Researcher: The surface this antibody Fv covers on its target, pyrophosphorylase, is almost entirely helical, with charged and polar side chains interspersed with hydrophobic ones.

The target sequence: MMADRVLSTEEAKGAIRDIQRIINGGLTEQLQALDVNGKTLSDPNKWDGPLAHQFRSDTWPQTKAALEKAKTELEELQQQLTKIATNIFTAGGGS

The starting Fv: VH: EVQLVQSGAEVKKPGSSVKVSCKASGYVFEFLYLSWVRQAPGQGLEWMGVIFPSDDKTNYAQKFQGRVTITADESTSTAYMELSSLRSEDTAVYYCARARIGPPGVLAYWGQGTLVTVSS VL: NFMLTQPHSVSESPGKTVTISCTRSSGNIEIHLVQWYQQRPGSAPTTVIYENNKRPSGVPDRFSGSIDSSSNSASLTISGLKTEDEADYYCQSSDYDSGIVVFGGGTKLTVL

How does the Fv sit on that surface?

Modeller: All structures and binding outcomes here are computed predictions, not measurements. Numbering runs sequentially along each chain, without an antibody scheme. Heavy-chain Phe31 lies on a patch that includes target Ile16, Ala85 and Phe89. CDR-H2 faces target Arg21, CDR-H3 crosses target Asn24 to Thr28, and the light chain covers target Glu29 to Lys39.

Researcher: What does heavy-chain P103E, in CDR-H3, do?

Modeller: It ranks about the same, so the starting design remains the current lead. Glutamate rests against target Thr28 as proline does. The heavy-chain Gly102 backbone gains a hydrogen bond to that threonine, with no evident benefit.

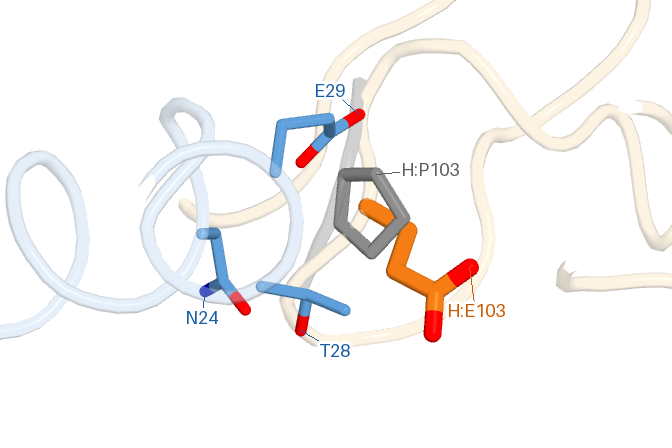
Heavy-chain P103E beside target Asn24, Thr28 and Glu29, with the old side chain gray, the new one orange and target residues blue. The close-ups each come from a single predicted structure, whose polar contacts are dashed; a bond that most other predictions lack is treated as absent in the text.

Researcher: And heavy-chain P104L in CDR-H3 with light-chain I31S in CDR-L1?

Modeller: This candidate ranks lower and is dropped. In the current lead, the proline meets target Gly25, and the isoleucine covers target Ala33 and Val36. Serine would plausibly cover that hydrophobic spot poorly, but the candidate cannot be placed reliably, and neither replacement is isolated.

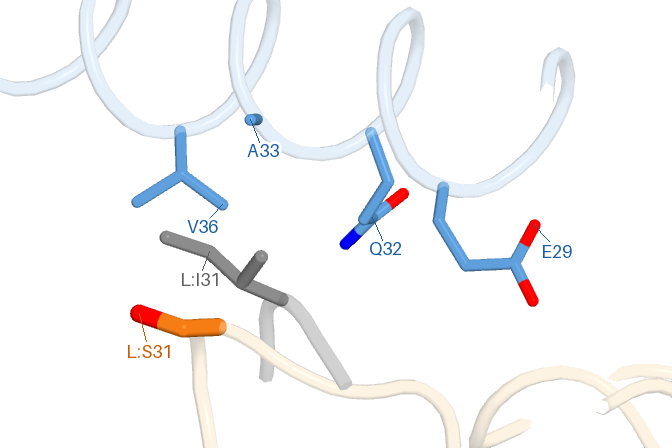
Light-chain I31S, laid onto the earlier design's pose, near target Glu29, Gln32, Ala33 and Val36.

Researcher: What about heavy-chain S54L, in CDR-H2?

Modeller: It is predicted to strengthen binding and becomes the current lead. Serine only grazes target Arg17, whereas leucine lies against both Arg17 and Arg21, probably using the hydrocarbon stems beneath their charged tips. Heavy-chain Lys57 no longer sits near the like charge of target Arg21, and heavy-chain Arg100 gains a salt bridge to target Glu75.

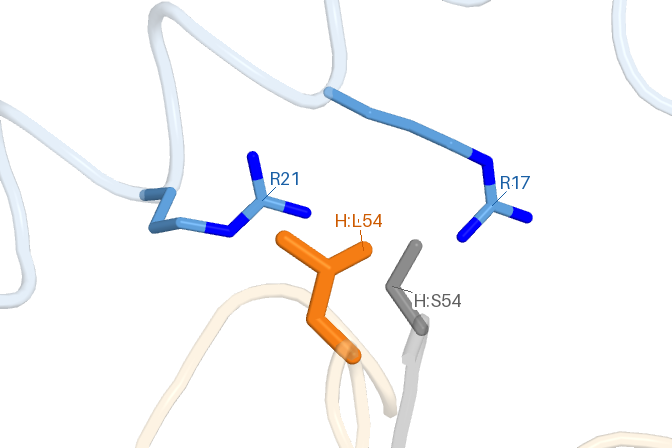
Heavy-chain S54L with target Arg17 and Arg21.

Researcher: How does heavy-chain F52Y, in the same loop, fare?

Modeller: It ranks higher and joins S54L in the current lead. Either ring leans on target Arg21, and the added hydroxyl shows no new hydrogen bond. Salt bridges from heavy-chain Glu30 and Glu74 to target Arg17 actually disappear, so the contacts do not explain the gain.

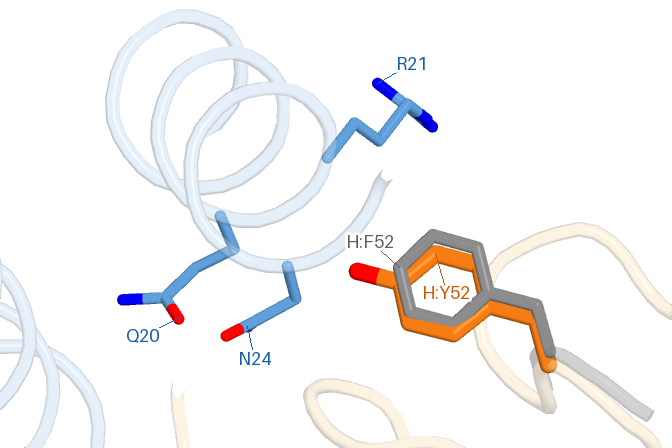
Heavy-chain F52Y near target Gln20, Arg21 and Asn24.

Researcher: What happens with heavy-chain F31L in CDR-H1 and I101P in CDR-H3?

Modeller: Predicted binding is essentially unchanged, and neither is kept. Leucine retains target Gln20 and Phe89 and adds Arg17, but gives up Ile16, Thr82 and Ala85. Proline reaches only target Gln78, where isoleucine also meets Glu75 and Gln79. Heavy-chain Val28 shifts onto target Ala85 and Phe89, which may compensate.

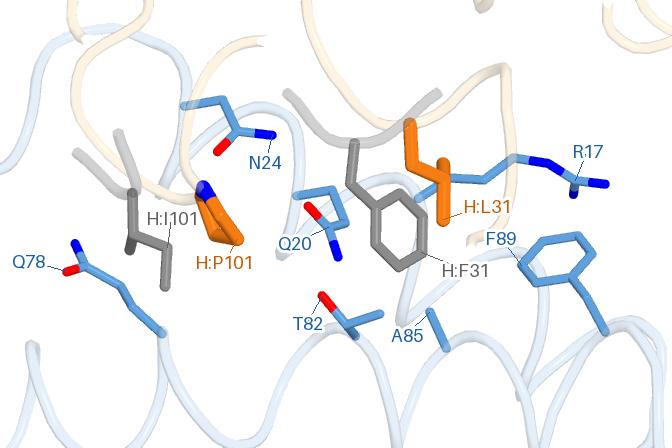
Heavy-chain F31L and I101P among target Arg17, Gln20, Asn24, Gln78, Thr82, Ala85 and Phe89.

Researcher: And heavy-chain R100Y in CDR-H3 with light-chain E30V in CDR-L1?

Modeller: The candidate is expected to be a far weaker binder, so the current lead stands. The replacements remove the charges that pair with target Glu75 and Lys39, respectively. Losing those salt bridges is a plausible cause, though there is no dependable model of the new contacts.

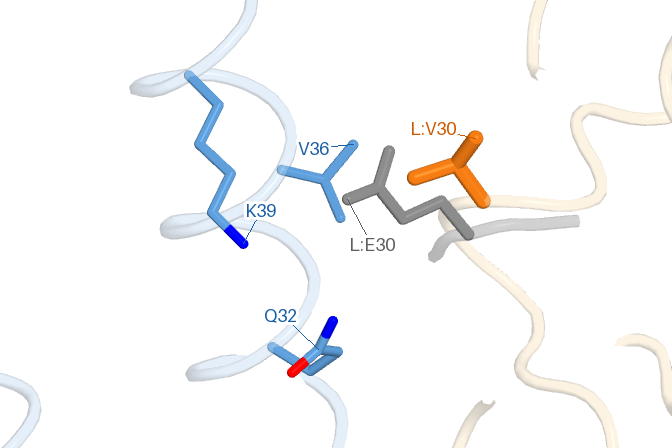
Light-chain E30V with target Gln32, Val36 and Lys39.

Researcher: What does heavy-chain L54P do?

Modeller: It ranks far lower and is discarded. Leucine's contacts with target Arg17 and Arg21 shrink to a glancing touch on the latter, and neighbouring heavy-chain Asp55 stops nestling against that arginine. Proline probably lacks the reach, and its constrained backbone may also reshape the loop.

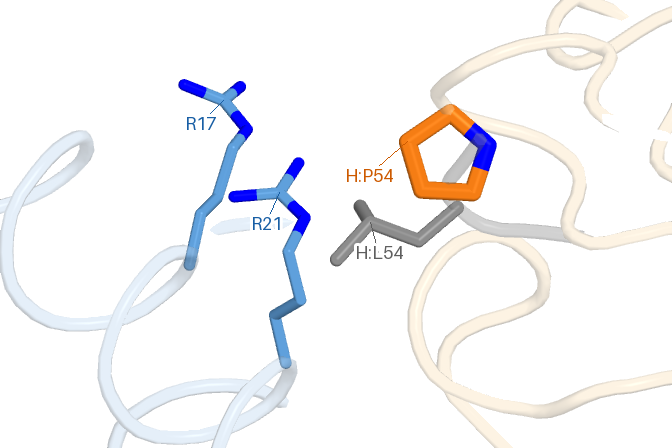
Heavy-chain L54P beside target Arg17 and Arg21.

Researcher: How about heavy-chain G102S, in CDR-H3?

Modeller: It is predicted to weaken binding greatly, so glycine stays. Serine forms a hydrogen bond to target Thr28, but glycine's backbone bond to target Asn24 is lost. Heavy-chain Tyr52 and Leu54 also lose contact with target Arg21, suggesting that even a small side chain here disturbs how the Fv sits.

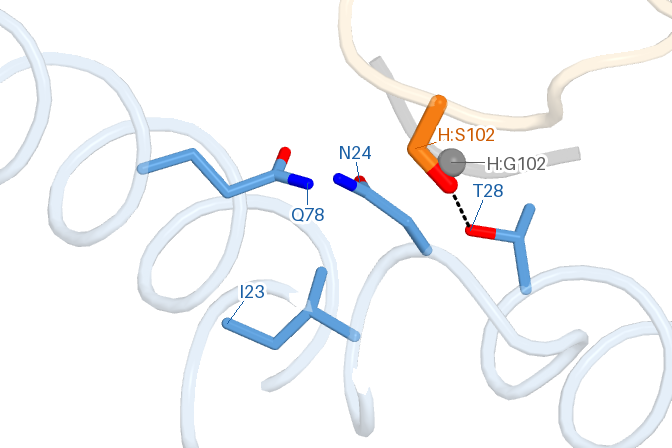
Heavy-chain G102S near target Ile23, Asn24, Thr28 and Gln78.

Researcher: And light-chain E30L?

Modeller: This candidate is predicted to bind much more weakly and is set aside. Leucine preserves the backbone hydrogen bond to target Gln32 and the contact with Val36, but cannot form the salt bridge to Lys39. That points to the negative charge as the important feature, consistent with the candidate carrying valine here.

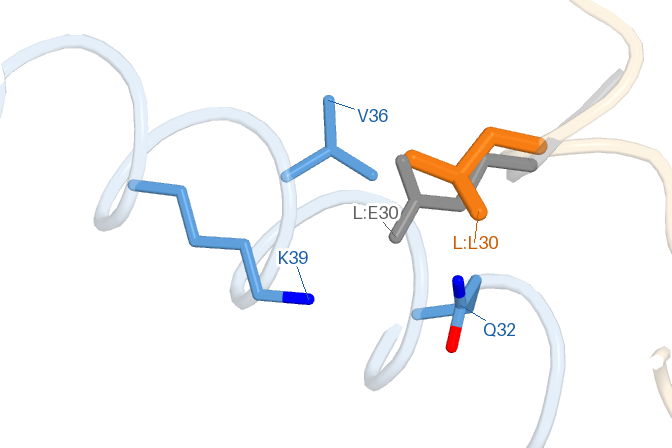
Light-chain E30L with target Gln32, Val36 and Lys39.

Researcher: What comes of heavy-chain L32F in CDR-H1 together with heavy-chain L54I?

Modeller: The pair ranks far lower, and both leucines stay. Phenylalanine meets target Thr82 where leucine meets Asn24. Isoleucine keeps target Arg17 but loses Arg21. Shape may therefore matter beyond hydrophobicity, although either replacement could be responsible.

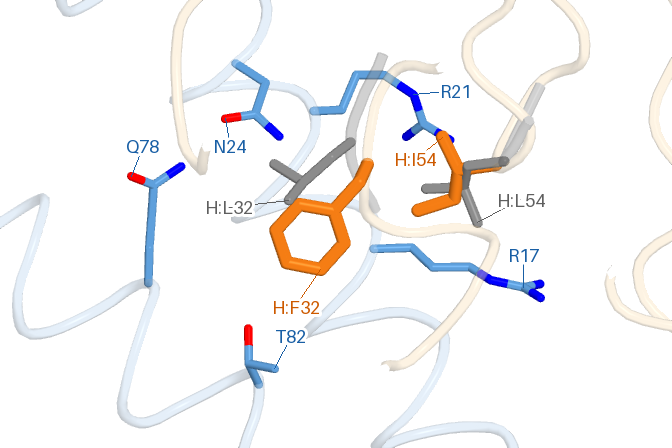
Heavy-chain L54I and L32F among target Arg17, Arg21, Asn24, Gln78 and Thr82.

Researcher: What about heavy-chain P103E with light-chain E51L, in CDR-L2?

Modeller: Together they are predicted to weaken binding sharply and are not kept. In the current lead, the proline contacts target Thr28 and light-chain Glu51 just brushes it; the candidate's own placement is uncertain. Because P103E alone is neutral, suspicion falls on E51L, though that comparison comes from the starting design.

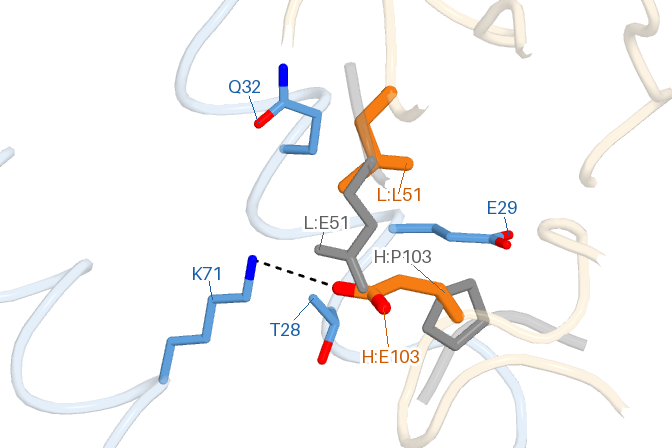
Heavy-chain P103E and light-chain E51L near target Thr28, Glu29, Gln32 and Lys71.

Researcher: And heavy-chain P103S with G105L, both in CDR-H3?

Modeller: This candidate is predicted to bind more tightly and becomes the current lead. Serine trades proline's contact with target Thr28 for a hydrogen bond to Glu29. Leucine skims that glutamate, where glycine has no consistent contact. Heavy-chain Gly102 gains backbone-to-backbone hydrogen bonds with target Leu27 and Thr28, although heavy-chain Arg100 loses its salt bridge. The loop seems to settle more closely, but neither replacement can take sole credit.

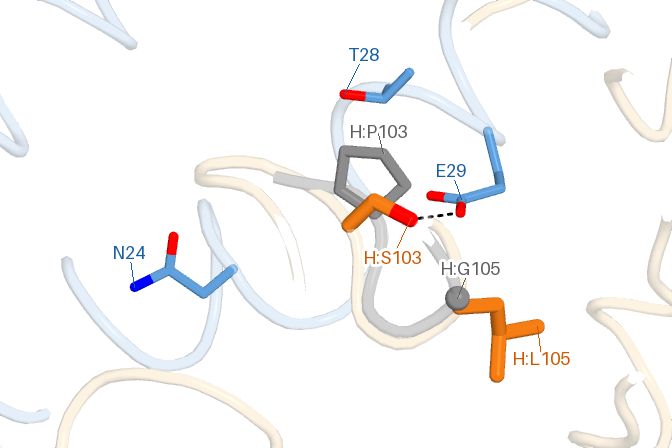
Heavy-chain P103S and G105L beside target Asn24, Thr28 and Glu29.

Researcher: How do heavy-chain V28T and F31L, both in CDR-H1, fare?

Modeller: They rank far lower, leaving the current lead in place. Valine's contact with target Thr82 becomes marginal with threonine, and leucine loses the ring's contacts with target Ile16, Thr82, Ala85 and Phe89. In the earlier F31L candidate, heavy-chain Val28 covers part of this patch. Here neither position does, which may explain the difference.

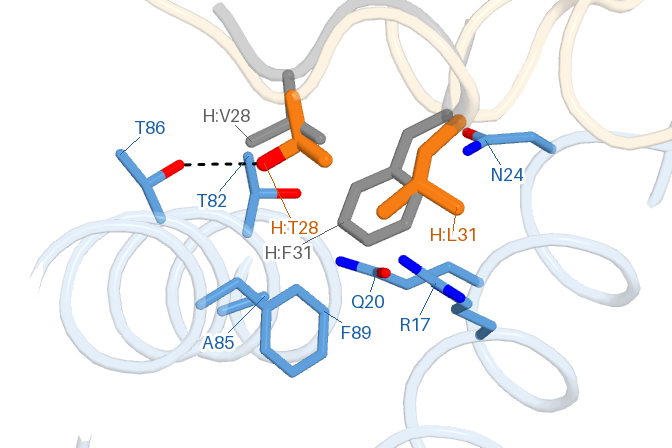
Heavy-chain F31L and V28T among target Arg17, Gln20, Asn24, Thr82, Ala85, Thr86 and Phe89.

Researcher: What does light-chain L33Y, in CDR-L1, do?

Modeller: The candidate is expected to be a weaker binder and is dropped. Tyrosine keeps leucine's contact with target Gln32, adds Thr28 and Glu29, and hydrogen-bonds to Lys71. However, light-chain Glu51 loses target Thr28, and heavy-chain Gly102 loses its bond to target Leu27. The larger ring may gain its contacts at its neighbours' expense.

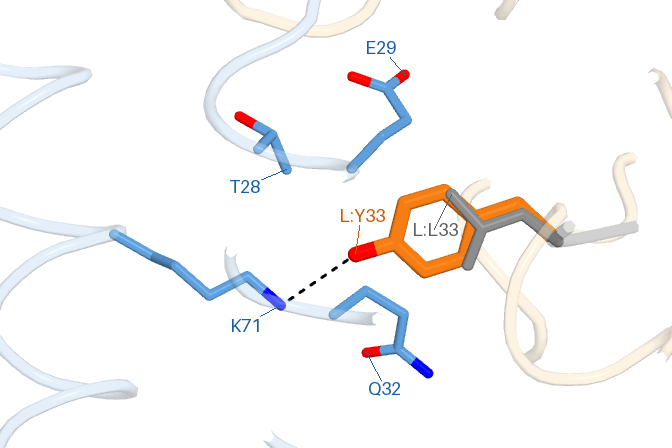
Light-chain L33Y with target Thr28, Glu29, Gln32 and Lys71.

Researcher: And heavy-chain Y33L in CDR-H1 with heavy-chain L54D?

Modeller: This candidate is predicted to bind far more weakly, so neither is kept. Tyrosine covers target Asn24 and Gly25, while its replacement finds no stable partner. Aspartate forms a salt bridge to target Arg21 but gives up leucine's packing along Arg17 and Arg21. The new charge pair apparently cannot offset the combined losses.

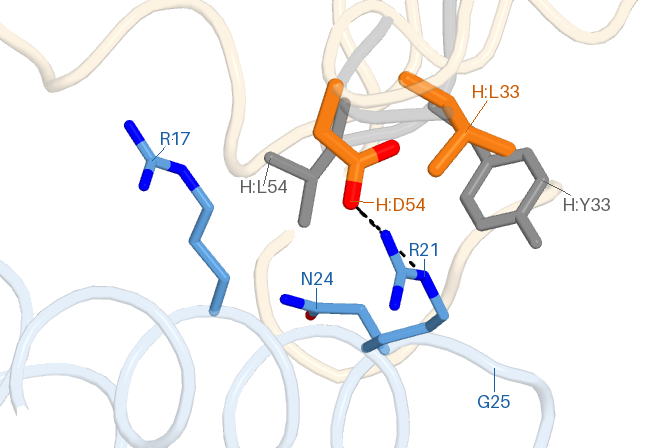
Heavy-chain L54D and Y33L near target Arg17, Arg21, Asn24 and Gly25.

Researcher: Which design ranks highest overall?

Modeller: The one carrying heavy-chain F52Y, S54L, P103S and G105L. It ranks far higher than the start, and its interface is predicted with moderate confidence.

Its sequence: VH: EVQLVQSGAEVKKPGSSVKVSCKASGYVFEFLYLSWVRQAPGQGLEWMGVIYPLDDKTNYAQKFQGRVTITADESTSTAYMELSSLRSEDTAVYYCARARIGSPLVLAYWGQGTLVTVSS VL: NFMLTQPHSVSESPGKTVTISCTRSSGNIEIHLVQWYQQRPGSAPTTVIYENNKRPSGVPDRFSGSIDSSSNSASLTISGLKTEDEADYYCQSSDYDSGIVVFGGGTKLTVL

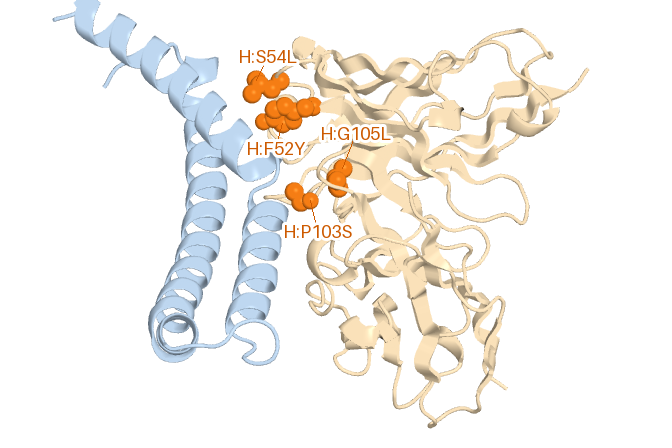
The whole final complex, with the target pale blue, the binder pale orange and side chains that differ from the start as orange spheres.

Researcher: What does this target want from a binder?

Modeller: Around target Arg17 and Arg21, the predictions favor side chains that lie along the arginines, heavy-chain Tyr52 and Leu54, with heavy-chain Asp55 supplying the opposite charge. The patch around target Ala85 and Phe89 appears to need hydrophobic cover, provided by heavy-chain Phe31 with Val28 alongside.

From target Asn24 to Glu29, they favor a close backbone fit at heavy-chain Gly102, the pairing of small, polar heavy-chain Ser103 with Leu105, and keeping heavy-chain Leu32, Tyr33 and Pro104. Light-chain Glu30 supplies the acid for target Lys39. With less direct support, light-chain Ile31 suits target Ala33 and Val36, and light-chain Glu51 suits target Lys71.

They disfavor proline at heavy-chain position 54, serine at heavy-chain 102, an uncharged residue at light-chain 30 and a bulky tyrosine at light-chain 33. An added hydrogen bond or salt bridge is no assurance of tighter predicted binding when it costs the packing and backbone bonds already in place.